The target is a 4Fe-4S Wbl-type domain-containing protein: MPKHEWKDDALCLDYDTNLFFEKYEDDELLRPAIDKLCSMCPVSKMCFAVGVSQKEWGVWGGVYLEAGQLSKEFSKHKSKSDWANTWQRLTTEQ

The starting design is a 93-residue helical minibinder: MSAKQILKKARKIAKRRKKRAKIIKKNLKEQSEMQILQMIMRTLRDIMNLIELAKEAAKKGEMSAKDFKELEKIIKQIIKTINFLIKLLKAKQ

Here is the predicted structure of the unmutated complex.
């Protein structure tokens, strides 16, 4: 019996995985677009939590992770306002 | 894509993949075998993409013998990173 996993609701499923990894690294103009996509994702909070807990790489919940930690190099495009909105989304009780 | 652009891209890739491998080593206990294997495969894909770019530039007469020799040097650096990752993968076993 197939089971429903939280990933089945992710918006990124219809996109090339490299957009959330190497292409994100290479194309600075792409980064805000991918961040926007993840900001609209219904499973964004779970995605980020899994990425951190499993020490993952690439964009998880709109944050580029290096072994589960925030990437300084690939996060420079985010303003203070961008970060406030991102953390509110990813850590909220509401 | 010009030879200058290809070489710049190759140097950037080599630097970033070496940094990635160091982070993997630093966090080896927490990185799974599958995660390390995926990094090896993605780094191999980087090499294949660089070779394809060089082949396309060569068709246009935009890659000199000097340019190919420089690219070979950079690819050898990337291969060293792959060999390092393979060593880390074996250490997980």
């Amino acid at each position: 019996m197939p089971k429903h996993e939280w990933k089945d609701d992710a918006l990124c499923l219809d996109y090339d995985t490299n957009l959330f990894f190497e292409k994100y690294e290479d194309d600075e103009l792409l980064r805000p677009a991918i961040d926007k996509l993840c900001s609209m994702c219904p499973v964004s909070k779970m995605c980020f939590a899994v990425g951190v807990s499993q020490k993952e790489w690439g964009v998880w919940g709109g944050v580029y992770l290096e072994a589960g930690q925030l990437s300084k190099e690939f996060s420079k495009h985010k303003s203070k306002s961008d970060w406030a909105n991102t953390w509110q989304r990813l850590t909220t009780e509401q | 894509m010009s030879a200058k652009q290809i070489l710049k891209k190759a140097r950037k890739i080599a630097k970033r993949r070496k940094k990635r491998a160091k982070i993997i080593k630093k966090n080896l206990k927490e990185q799974s075998e599958m995660q390390i294997l995926q990094m090896i495969m993605r780094t191999l894909r980087d090499i294949m993409n660089l070779i394809e770019l060089a082949k396309e530039a060569a068709k246009k007469g935009e890659m000199s013998a000097k340019d190919f020799k420089e690219l070979e040097k950079i690819i050898k650096q990337i291969i060293k990173t792959i060999n390092f990752l393979i060593k880390l993968l074996k250490a997980k076993q």

The site on the target combines aromatic residues (Phe21, Trp57, Tyr64, Phe74) with many acidic ones (Glu22, Glu25, Asp26, Glu56, Glu66, Glu73). The binder meets it with helices 1 and 2 and the loop between them. All structures and binding effects here, however plausible, are computed predictions and not measurements. Each mutant is compared with the parent, the best design up to that point.

## Positions 17 and 23

In binder helix 1, Arg17 forms a salt bridge with target Glu25, and Ile23 rests against target Trp57 and Glu66. What does p.Arg17Tyr + p.Ile23Ser do?

Predicted affinity falls sharply, and the mutant has no reliable placement on the target. Tyrosine lacks the charge and serine the nonpolar bulk, so either change could be responsible.

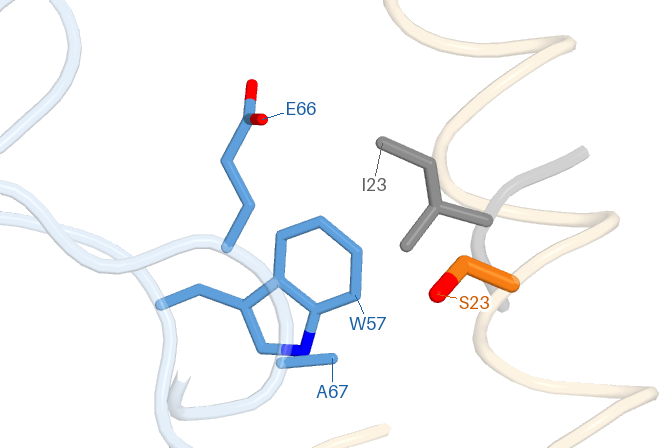
The p.Ile23Ser change near target Trp57, Glu66 and Ala67, with the old side chain gray, the new one orange and target residues blue. Only one of the repeated predictions is pictured each time, with dashes for its possible hydrogen bonds; the description keeps to bonds found in a majority of the models.

## Positions 35 and 42

In binder helix 2, Gln35 hydrogen-bonds to target Glu56 and the Gln54 backbone. Arg42 hydrogen-bonds to target Asn18, lies against Phe21 and pairs with Glu22. How does p.Gln35His + p.Arg42Ile fare?

It is computed to be highly unfavorable, with no dependable binding geometry. Isoleucine cannot replace arginine's polar bonds, and histidine may not reach glutamine's partners.

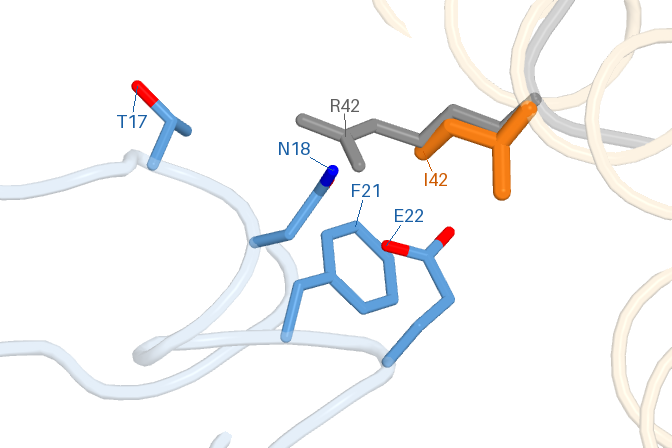
The p.Arg42Ile change, laid onto the parent's pose, near target Thr17, Asn18, Phe21 and Glu22.

## Positions 17 and 31

Binder Gln31, in the loop, hydrogen-bonds to the target's Lys55 backbone and to Trp57, which it also leans on. What follows from p.Arg17Lys + p.Gln31Met, which alters both this residue and the partner of target Glu25?

Computed binding goes down steeply, and the arrangement of the complex is uncertain. Lysine keeps the charge, which casts suspicion on methionine's missing amide, though lysine's shorter reach could also matter.

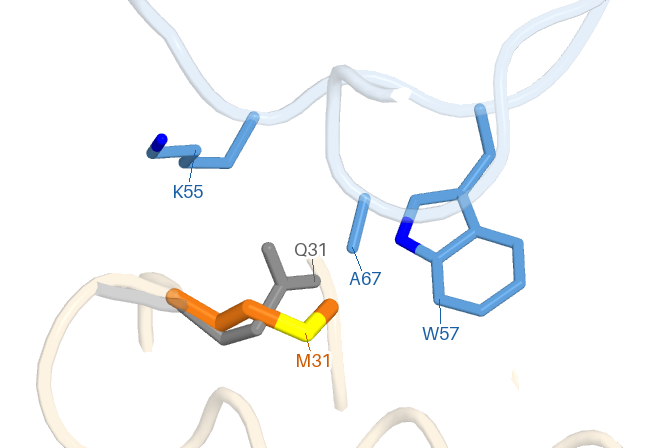
The p.Gln31Met change near target Lys55, Trp57 and Ala67.

## Positions 24 and 42

Binder Ile24 in helix 1 touches target Trp57, while Arg42 engages target Asn18, Phe21 and Glu22. What is the effect of p.Ile24Tyr + p.Arg42Ile?

The pair is predicted to weaken binding greatly, leaving no clear docking position. The recurrence of p.Arg42Ile points toward the lost arginine, but tyrosine might also crowd Trp57.

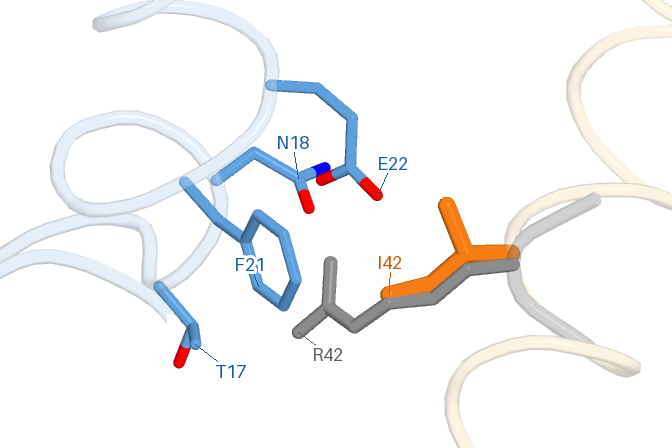
The p.Arg42Ile change near target Thr17, Asn18, Phe21 and Glu22, superposed on the parent's pose.

## Positions 16 and 30

In binder helix 1, Arg16 pairs with target Asp26 and Glu73, hydrogen-bonds to the Glu25 backbone and lies on Phe74, with the like-charged target Arg31 nearby. Binder Glu30 rests on target Lys55. Where does p.Arg16His + p.Glu30Phe lead?

It is predicted to be severely damaging, and no trustworthy complex emerges. Histidine, short and mostly neutral, probably cannot link those acids; phenylalanine's share is unknown.

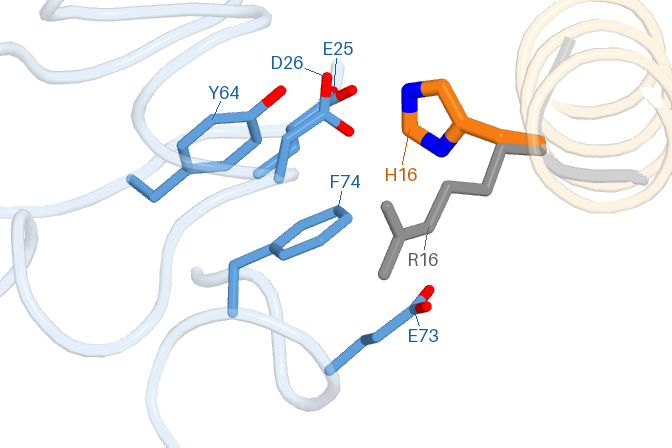
The p.Arg16His change, laid onto the parent's pose, near target Glu25, Asp26, Tyr64, Glu73 and Phe74.

## Positions 16 and 19

Binder Arg16 and its helix neighbor Lys19 both form salt bridges with target Glu73. What happens with p.Arg16Ser + p.Lys19Ile?

Predicted affinity falls a long way, and the binder's position is unresolved. Removing both positive charges plausibly leaves this acidic patch without a partner.

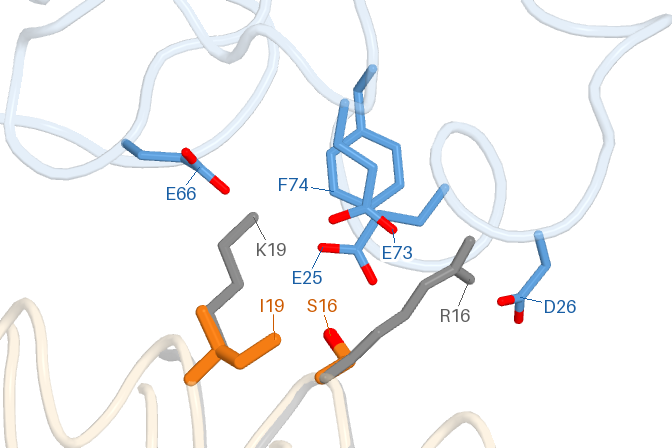
The p.Arg16Ser + p.Lys19Ile changes, placed on the parent's pose, near target Glu25, Asp26, Glu66, Glu73 and Phe74.

## Positions 27 and 42

Binder Asn27 in helix 1 touches target Ala67, and Arg42 holds target Asn18, Phe21 and Glu22. How does p.Asn27Arg + p.Arg42Leu compare?

This mutant is computed to be very unfavorable and cannot be placed with confidence. Leucine, like isoleucine, offers Glu22 no charge, although the bulkier residue at 27 may contribute.

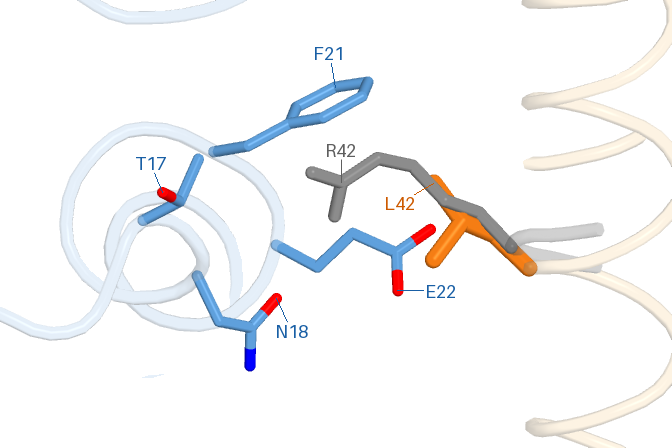
The p.Arg42Leu change near target Thr17, Asn18, Phe21 and Glu22.

## Positions 20 and 35

Binder Arg20 in helix 1 lies against target Phe21 and Trp57 and pairs with Glu25. Binder Gln35 bonds to target Gln54 and Glu56. What comes of p.Arg20His + p.Gln35Glu?

Computed binding goes down. His20 keeps only the contact with Trp57, while Glu35 loses the hydrogen bonds and sets a negative charge beside Glu56. Reduced coverage and repulsion probably both count. The parent is still the starting design.

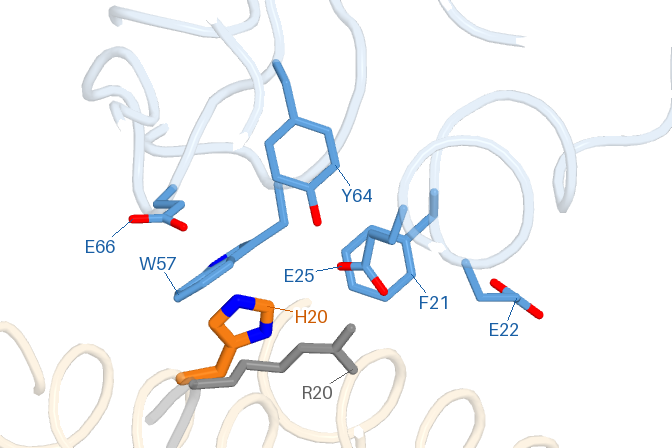
The p.Arg20His change near target Phe21, Glu22, Glu25, Trp57, Tyr64 and Glu66.

## Positions 20 and 33

Binder Arg20 spans target Phe21, Glu25 and Trp57, whereas Glu33 in helix 2 has no lasting contact with the target. What does p.Arg20Trp + p.Glu33Ile bring?

It is predicted to strengthen binding, and this mutant becomes the parent. Trp20 nestles against target Glu25, Trp57, Tyr64, Glu66 and Phe74, and binder Arg16 trades its salt bridge with Asp26 for one with Glu25. The broad indole ring seems to fill an aromatic hollow that histidine is too small to span. Ile33 makes no steady contact, though an indirect effect remains possible.

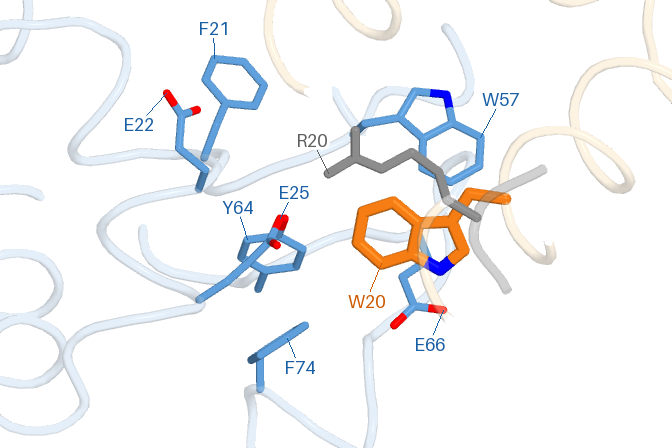
The p.Arg20Trp change near target Phe21, Glu22, Glu25, Trp57, Tyr64, Glu66 and Phe74.

## Positions 46 and 77

Binder Asp46 in helix 2 sits near target Asp26, and Gln77 in helix 3 has no persistent partner on the target. How does p.Asp46Arg + p.Gln77Glu turn out?

Predicted affinity rises, and both changes carry forward. Arg46 lies against target Glu22 and forms salt bridges with Glu25 and Asp26, while Glu77 stays out of contact. Turning repulsion into attraction is the likely reason. Elsewhere, binder Lys19 and Trp20 gain polar bonds to target Glu66, and binder Arg16 and Arg45 let go of Glu25 and Glu22, respectively.

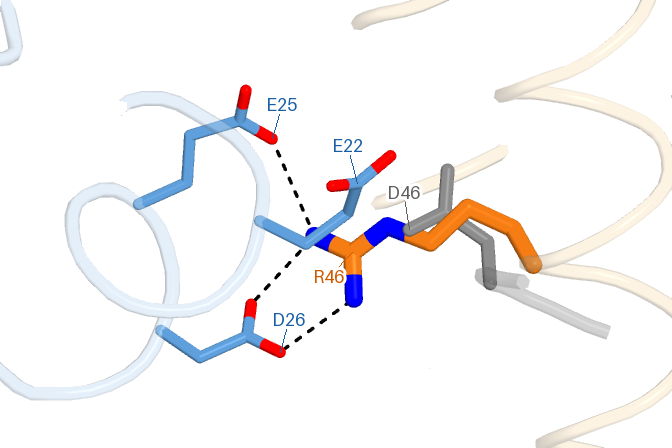
The p.Asp46Arg change near target Glu22, Glu25 and Asp26.

## Positions 24 and 30

Binder Ile24 rests on target Trp57, and binder Glu30 on target Lys55. What difference does p.Ile24Thr + p.Glu30Asn make?

The pair is predicted to be tolerated, with about the same binding, and the parent is kept. Thr24 only grazes Trp57, and Asn30 only brushes Gln54 and Lys55. The original contacts therefore appear to contribute little.

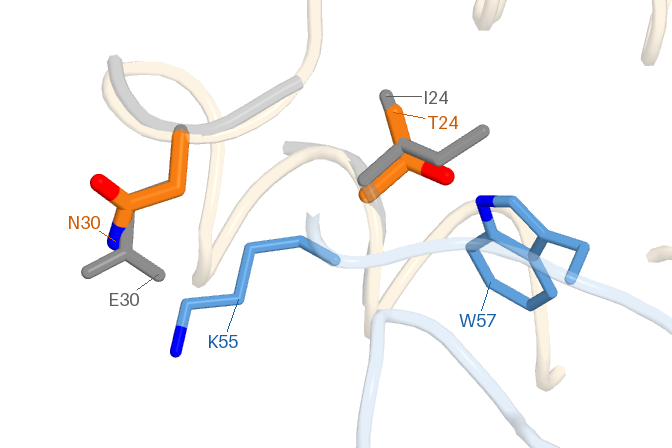
The p.Ile24Thr + p.Glu30Asn changes near target Lys55 and Trp57.

## Positions 23 and 31

Binder Ile23 and Gln31 both lean on target Trp57, and Gln31 hydrogen-bonds to it and to the Lys55 backbone. What results from p.Ile23Leu + p.Gln31Glu?

It is predicted to be highly damaging. Leu23 still touches Trp57, but Glu31 retains only the hydrogen bond to that residue, and binder Gln35 also loses its bond to the Lys55 backbone. Glutamine's amide both donates and accepts hydrogen bonds, whereas charged glutamate only accepts, which makes position 31 the likelier cause.

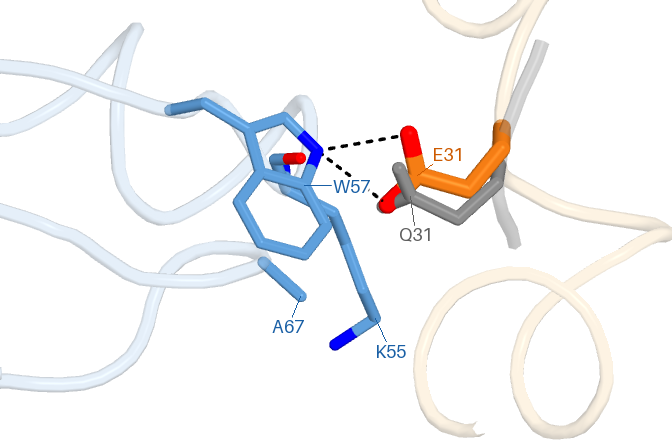
The p.Gln31Glu change near target Lys55, Trp57 and Ala67.

## Positions 19 and 45

Binder Lys19 now pairs with target Glu66, and Arg45 in helix 2 has no stable target contact. What does p.Lys19Arg + p.Arg45Leu do?

The mutant is computed to be favorable and becomes the parent. Arg19 forms salt bridges with both Glu66 and Glu73, probably because its longer, broader tip can span them. This comes despite binder Trp20 slipping off target Glu25 and binder Arg42 releasing Asn18. Leu45 makes no steady contact, and its share is not isolated.

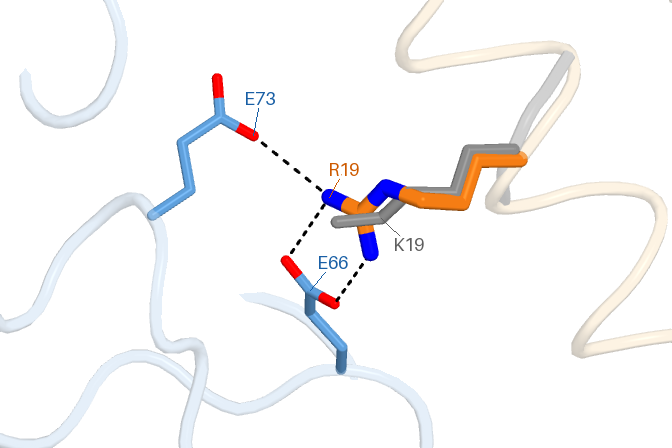
The p.Lys19Arg change near target Glu66 and Glu73.

## Positions 30 and 31

Binder Glu30 touches target Lys55, while Gln31 links that residue's backbone with Trp57. How does p.Glu30Leu + p.Gln31Lys fare?

Computed binding goes down dramatically. Leu30 hardly reaches Lys55, and Lys31 keeps the backbone bond but loses Trp57. Farther away, binder Trp20 loses target Tyr64 and Phe74, and binder Arg19 loses Glu73. Since position 30 accepts asparagine, the likelier explanation is that Gln31 helps seat the whole helix.

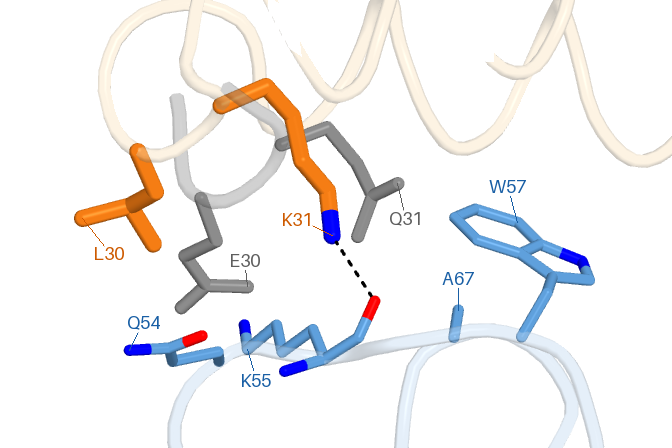
The p.Glu30Leu + p.Gln31Lys changes near target Gln54, Lys55, Trp57 and Ala67.

## Positions 23 and 39

Binder Ile23 in helix 1 and Met39 in helix 2 both sit against target Trp57. What is the effect of p.Ile23Lys + p.Met39Val?

The pair is predicted to weaken binding. Lys23 leaves Trp57 to touch target Ala67 and pair with Glu66. Val39 still reaches Trp57, but binder Trp20 loses target Phe74. The new salt bridge apparently does not repay the looser nonpolar packing, to which either change may contribute.

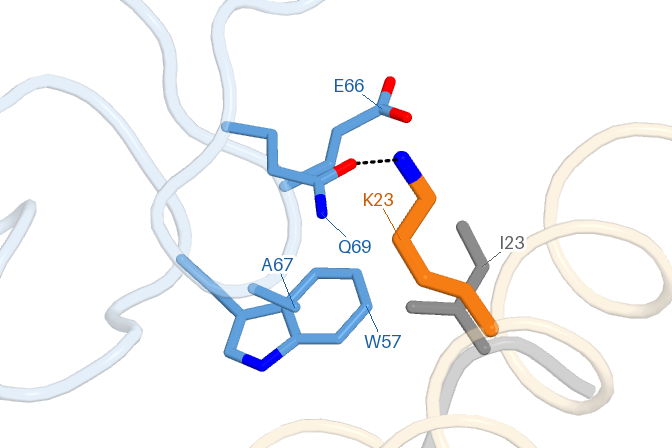
The p.Ile23Lys change near target Trp57, Glu66, Ala67 and Gln69.

## Positions 30 and 42

Binder Glu30 rests on target Lys55, and Arg42 lies against target Phe21 and pairs with Glu22. What follows from p.Glu30Tyr + p.Arg42Asp?

Predicted affinity falls steeply, with no credible arrangement for the complex. Aspartate would be expected to repel Glu22, though the ring at 30 could also interfere.

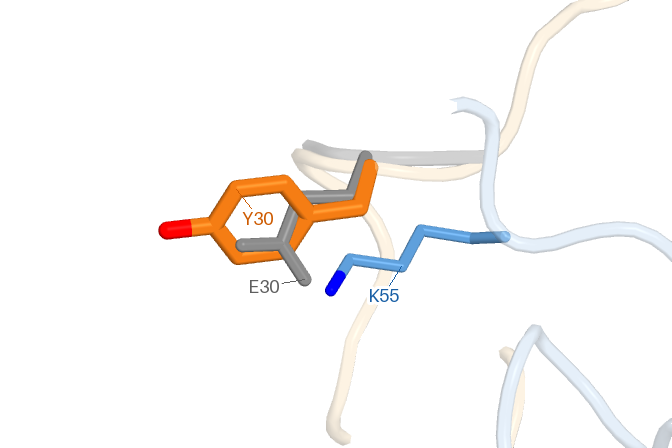
The p.Glu30Tyr change, laid onto the parent's pose, near target Lys55.

## What the predictions favor

The best design overall carries p.Lys19Arg + p.Arg20Trp + p.Glu33Ile + p.Arg45Leu + p.Asp46Arg + p.Gln77Glu. It is predicted to bind far better than the starting design, with a confidently modelled interface.

Its sequence is: MSAKQILKKARKIAKRRKRWAKIIKKNLKEQSIMQILQMIMRTLLRIMNLIELAKEAAKKGEMSAKDFKELEKIIKEIIKTINFLIKLLKAKQ

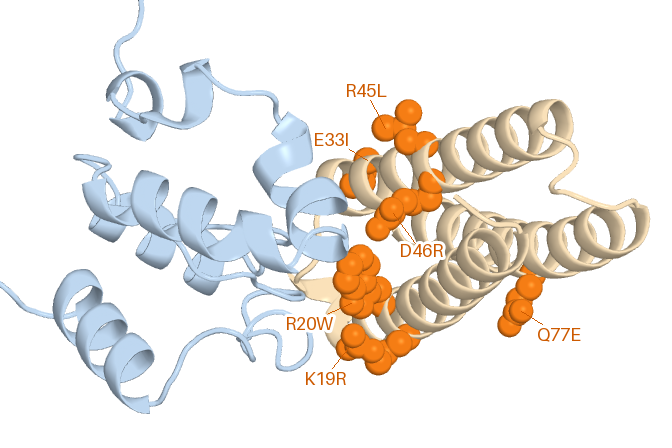
The whole final complex, with the target pale blue, the binder pale orange and side chains that differ from the start as orange spheres.

Because the changes come in pairs, each position's role is an inference. The predictions favor a large aromatic side chain at binder position 20, set among target Trp57, Tyr64 and Phe74, with nonpolar Ile23 and Met39 also covering Trp57. They favor keeping the binder's neutral amides, Gln31 and Gln35, which hydrogen-bond along the target stretch from Gln54 to Trp57.

Around this core, the target's acids call for long, positive side chains. Binder Arg16 and Arg19 meet target Glu73, with Arg19 also reaching Glu66. Binder Arg17 meets target Glu25, Arg42 meets Glu22, and Arg46 meets Glu25 and Asp26, which binder Lys9 also engages.

Binder positions 24 and 30 accept smaller polar residues, although every mutant with a ring at either is predicted to bind much worse. The predictions argue against acidic residues at 35, 42 or 46, against giving up the arginines at 16, 17 and 42, and against replacing Gln31, even with a residue of similar size.